Side-chain preferences of a minibinder against Fusobacterium Gp37

Our target was the Gp37 protein from Fusobacterium, possibly just one domain of it. The site was a largely hydrophobic patch of strands, bordered by loops carrying aromatic and charged side chains. The structures and binding outcomes here were all predicted by computer, and none came from an experiment.

The target sequence was: MITELGNELKKIIEELTASDILPVYTEDDDEATERAPKVFHGFLAPEDAETLIPAICIRTILSKNSLEERRLLTKITIAIFNKDSMEGYEILYSMLEKIMNYIIEKGIIGEKFEVLPEAEWQIPEEQLYPYWIGEIRFSILMAKKYRTDLTNWLNGEEEK

The starting minibinder, 64 residues long, was: MSNKELDKILEELAGHIIVFILSGGSEQGREKAEQAIEEIKELAKKYPPKTEKHRWIMSFALNQ

The binder's first helix lay across the site, while its third helix met the target loop around L128 and Y129. Each mutant was built on, and compared with, the best design so far, which we'll call the reference.

We begin with L22Y, in the first helix. The leucine rested against target L52, A55, C57, T77 and A79. Following L22Y, the complex showed impaired predicted binding, so leucine stayed. The tyrosine reached target L44 but left L52 and A55, suggesting that a rigid ring fitted this hydrophobic patch less well.

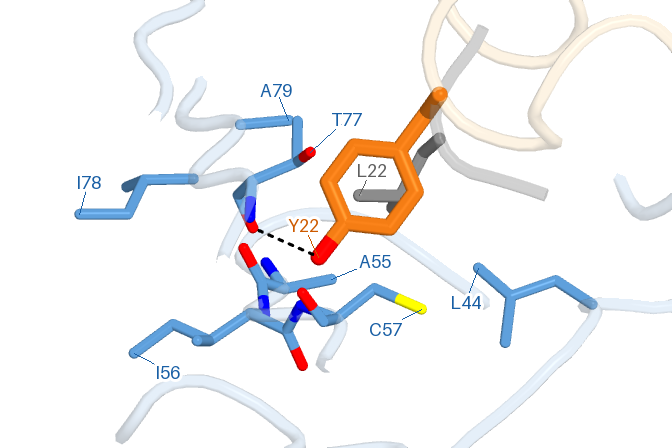
L22Y is shown with the old side chain in gray, the new one in orange, and target residues including L44, A55, C57, T77 and A79 in blue. Dashes in these pictures mark polar contacts in a single prediction; the text follows the consensus of the predictions, so the two can differ.

K53R changed a third-helix lysine that leaned on target Y129. Under K53R, modelled binding was essentially unaffected, and the reference stood. Arginine kept that contact and added a hydrogen bond to the same tyrosine, perhaps worth little in competition with water.

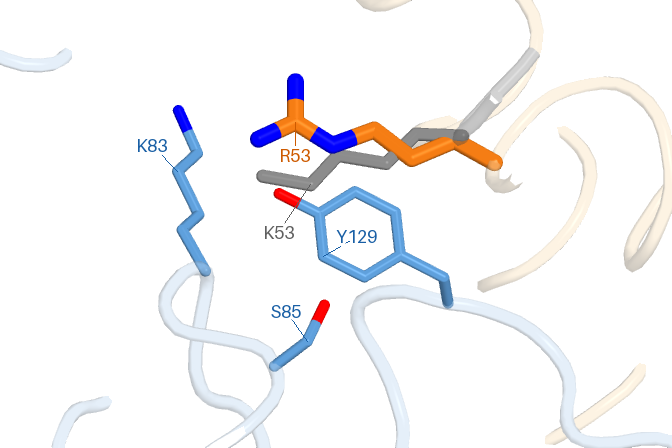
K53R is shown with target K83, S85 and Y129.

I18T replaced a first-helix isoleucine lying against target I53, L128 and Y131. The prediction for I18T was a better binder, and it became the reference. Threonine kept target I53 and Y131 and traded L128 for I133, while the contacts of binder L22 also shifted. A smaller branched side chain may have let the helix settle more comfortably.

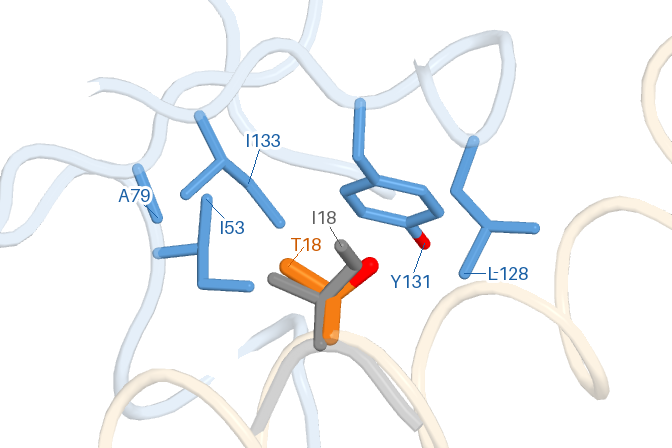
I18T is shown among target I53, L128, Y131 and I133.

E12K reversed the charge of a first-helix glutamate that sat near another acid, target E27. Applied to the reference, E12K favored computed binding and was carried forward. The lysine formed a salt bridge with target E27 and touched Y25 and E50, and binder H16 gained a hydrogen bond to target E50. Turning repulsion into attraction probably outweighed the hydrogen bonds lost at binder S23 and N63.

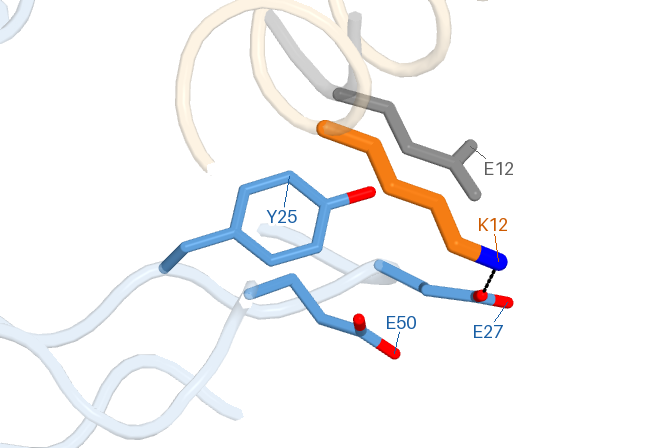
E12K is shown with target Y25, E27 and E50.

G29F+F60Y changed a loop glycine that only grazed target P46, and a third-helix phenylalanine lying along target E126, Q127 and L128. Following G29F+F60Y, the complex showed improved predicted binding, and both substitutions were kept. The new F29 reached target L44, while Y60 touched the same residues as before. Added hydrophobic contact from the loop was a plausible cause, but neither substitution was tested alone.

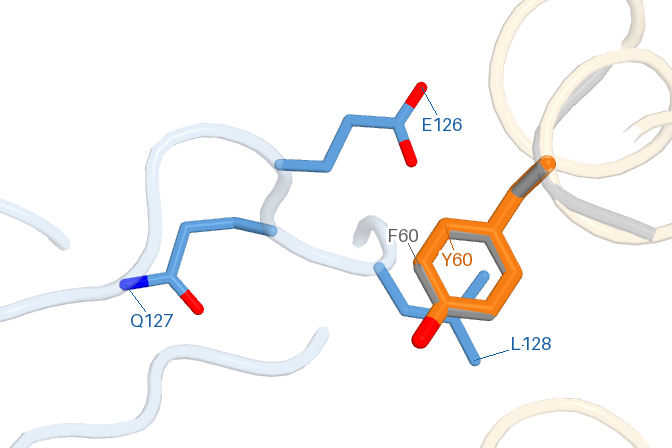
F60Y is shown beside target E126, Q127 and L128.

K53I returned to the third-helix lysine, which by now hydrogen-bonded to the backbone of target K83 and to Y129, besides resting on that ring. Under K53I, modelled binding was better, giving a new reference. The isoleucine sat against target Y129 and P130, and binder K4 gained a salt bridge with target D29. Those two rings seemed to suit a compact hydrophobic partner better than lysine or arginine.

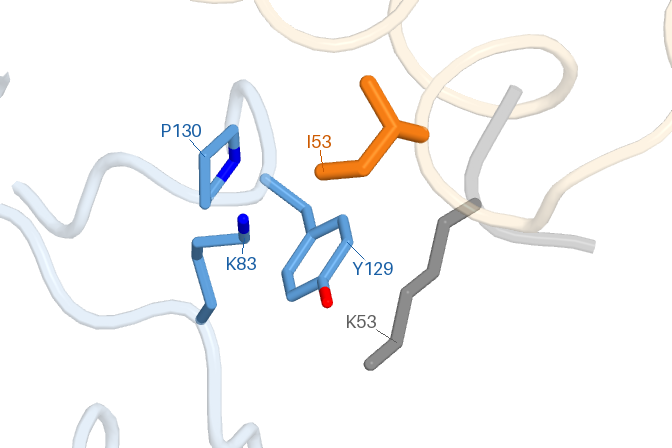
K53I is shown with target K83, Y129 and P130.

H16Y replaced a first-helix histidine that touched target A49 and hydrogen-bonded to E50. H16Y came out as a worse binder in the prediction, and histidine stayed. Tyrosine preserved both interactions and also pressed against target E50, so the contacts did not explain the decline.

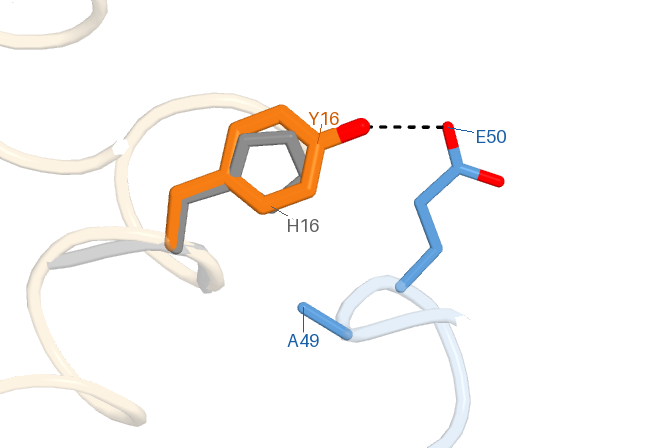
H16Y is shown beside target A49 and E50.

T18S removed a methyl group from the first-helix threonine nestled among target I53, Y131 and I133. Applied to the reference, T18S disfavored computed binding and was dropped. Serine held on to target Y131 alone. With isoleucine and serine both behind threonine, this position appeared to need an intermediate size, enough to fill the space without crowding it.

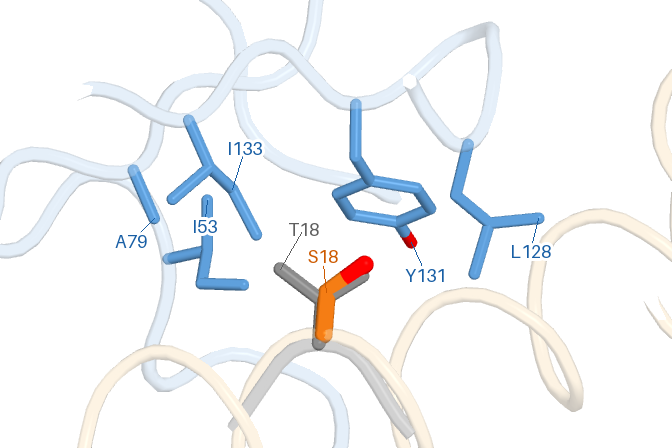
T18S is shown among target I53, L128, Y131 and I133.

E52K+Y60T altered two third-helix residues, a glutamate that just brushed target Y129 and the tyrosine lying on target E126 and L128. Following E52K+Y60T, predicted binding was greatly impaired, and neither was kept. The lysine found no lasting partner, and the threonine retained only target L128. Losing the broad aromatic surface may have been costly, although the charge reversal could also have contributed.

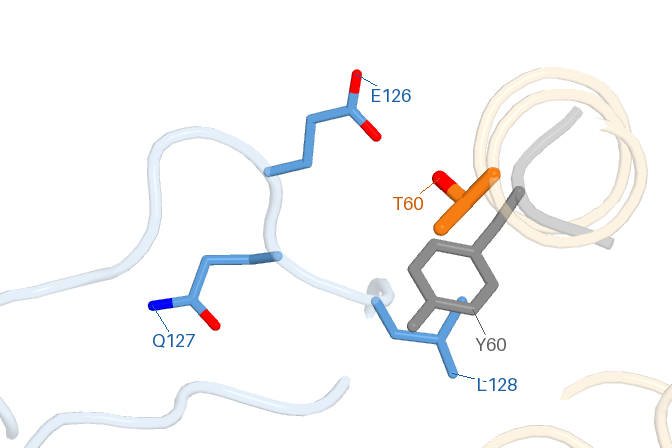
Y60T is shown beside target E126, Q127 and L128.

V19I enlarged a first-helix valine in contact with target A49, L52 and I53. Under V19I, modelled binding was about the same, so valine remained. Isoleucine kept target L52 and I53 but lost A49. Either branched hydrophobic residue apparently served here.

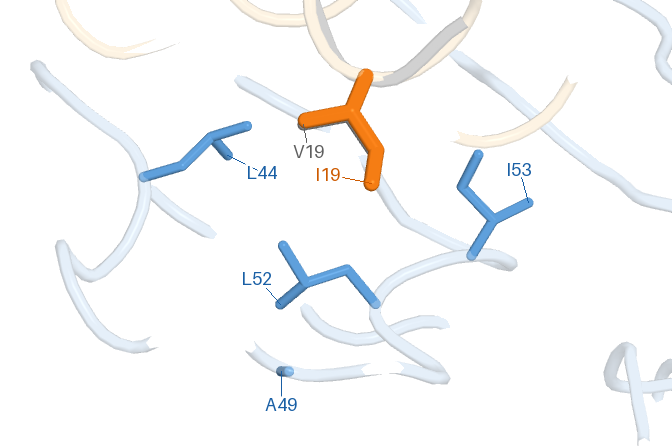
V19I is shown with target L44, A49, L52 and I53.

E11L+I21L made two substitutions in the first helix. The glutamate had a salt bridge with target K83, contact with Y25 and P130, and a backbone hydrogen bond to Y131, while the isoleucine touched target I133. For E11L+I21L, the prediction was no real change in binding, and the reference stood. L11 lost target K83 but kept its other partners, and L21 still met target I133. The salt bridge therefore looked dispensable, unless opposing effects cancelled.

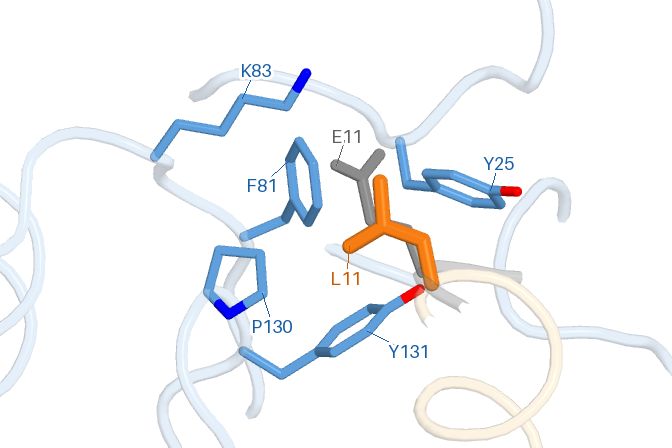
E11L is shown among target Y25, K83, P130 and Y131.

K8R+E11N changed that same glutamate and the lysine one turn earlier, which hydrogen-bonded to target Y25 and T26, touched E27 and formed a salt bridge with D29. Applied to the reference, K8R+E11N strongly disfavored computed binding and was discarded. R8 kept only target E27, and N11 only target Y25 and P130. Binder K4 and K12 lost contacts too. The polar network at this end of the helix seemed to unravel, though we cannot assign that to either substitution alone.

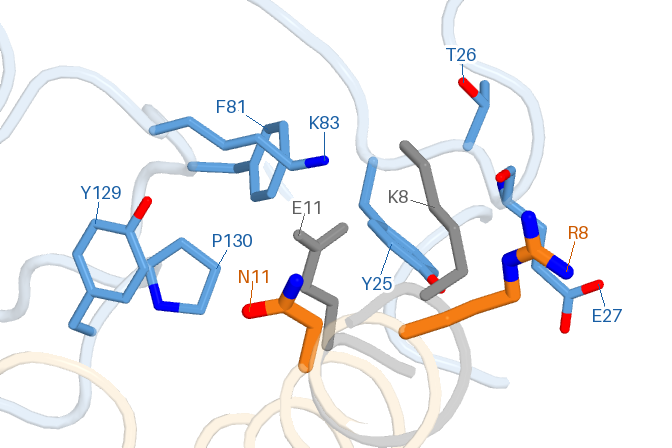
K8R+E11N is shown with target Y25, T26, E27, K83 and P130.

I57M replaced a third-helix isoleucine resting on target P130. Following I57M, the complex showed much poorer predicted binding, so isoleucine stayed. Methionine met target L128 instead, and binder K4 lost its salt bridge. A flexible chain may have braced the target loop less well, but the contacts hardly accounted for so large an effect.

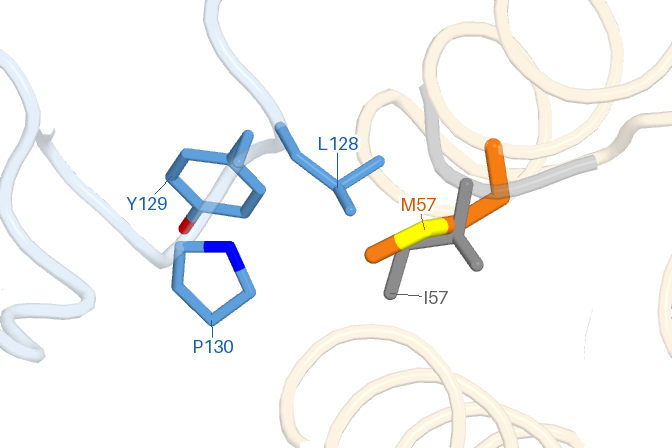
I57M is shown beside target L128, Y129 and P130.

L22Y then came up again in the updated reference, where the first-helix leucine touched target L44, A55, C57, T77 and A79. Under L22Y, modelled binding was worse, and leucine was retained. This time the tyrosine exchanged target L44 for I53. The same outcome in two backgrounds suggested that its bulk or its hydroxyl was a poor match for these strands.

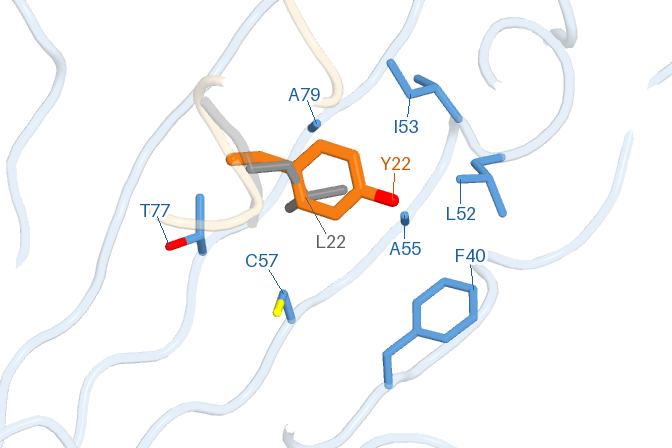
L22Y is shown among target I53, A55, C57, T77 and A79.

Q28E put a charge on a loop glutamine that hydrogen-bonded to the backbone of target L44. Q28E gave no appreciable change in predicted binding and was not adopted. Glutamate gave up the hydrogen bond and lay against target F43, perhaps a roughly even trade.

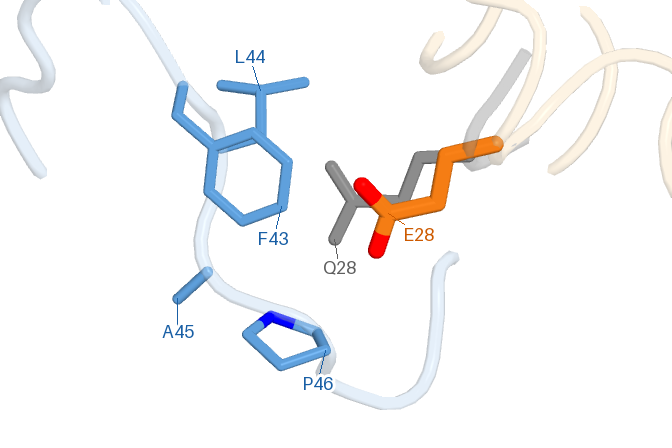
Q28E is shown with target F43, L44, A45 and P46.

G15A+F29A changed a first-helix glycine that scarcely reached target I53 and Y131, and the loop phenylalanine, which now covered target L44, P46 and L52. Applied to the reference, G15A+F29A heavily disfavored computed binding and was set aside. A15 touched target A49, E50 and Y131, A29 merely skimmed target A45, and binder H16 and I53 both lost contacts. The added methyl may have wedged the helix away, the missing ring may have loosened the loop, or both.

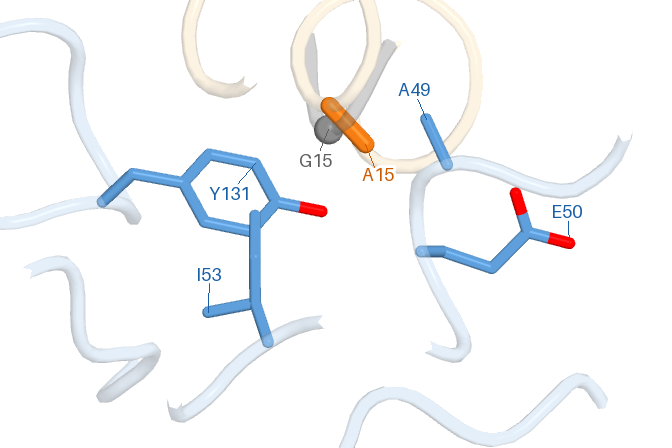
G15A is shown among target A49, E50, I53 and Y131.

The best design overall was thus the reference established by K53I. It carried E12K+I18T+G29F+K53I+F60Y, had a confidently modelled interface, and was predicted to bind far better than the start.

Its sequence was: MSNKELDKILEKLAGHITVFILSGGSEQFREKAEQAIEEIKELAKKYPPKTEIHRWIMSYALNQ

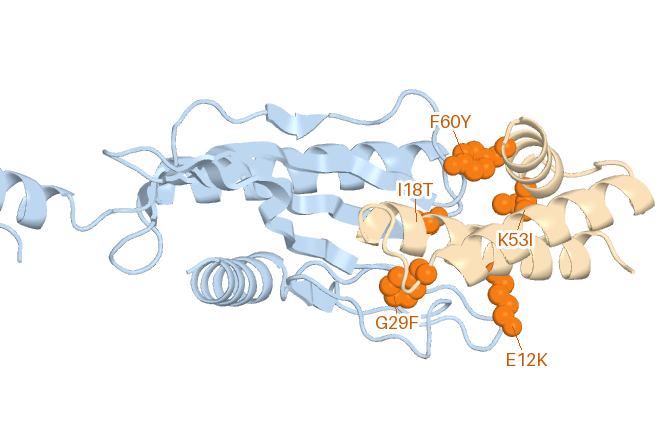
The whole final complex is shown with the target in pale blue, the binder in pale orange, and the side chains that differ from the start as orange spheres.

So what did this target want from a binder? Facing the target's acidic loop at E27 and D29, the predictions favored positive charge: lysine over glutamate at binder position 12, alongside the salt bridges from K4 and K8. In the middle of the first helix they favored a close fit, with threonine at 18, histidine over tyrosine at 16, valine or isoleucine at 19, and leucine over tyrosine at 22. Against target Y129 and P130, they favored branched hydrophobic side chains, with isoleucine at binder positions 53 and 57. Aromatic residues at binder positions 29 and 60, facing target L44 and L128 respectively, and glycine at 15 also belonged to the preferred design, although that evidence came only from paired substitutions.

The predictions argued against tyrosine at binder positions 16 and 22, and against either isoleucine or serine at 18. They argued most strongly against I57M and the pairs K8R+E11N, E52K+Y60T and G15A+F29A.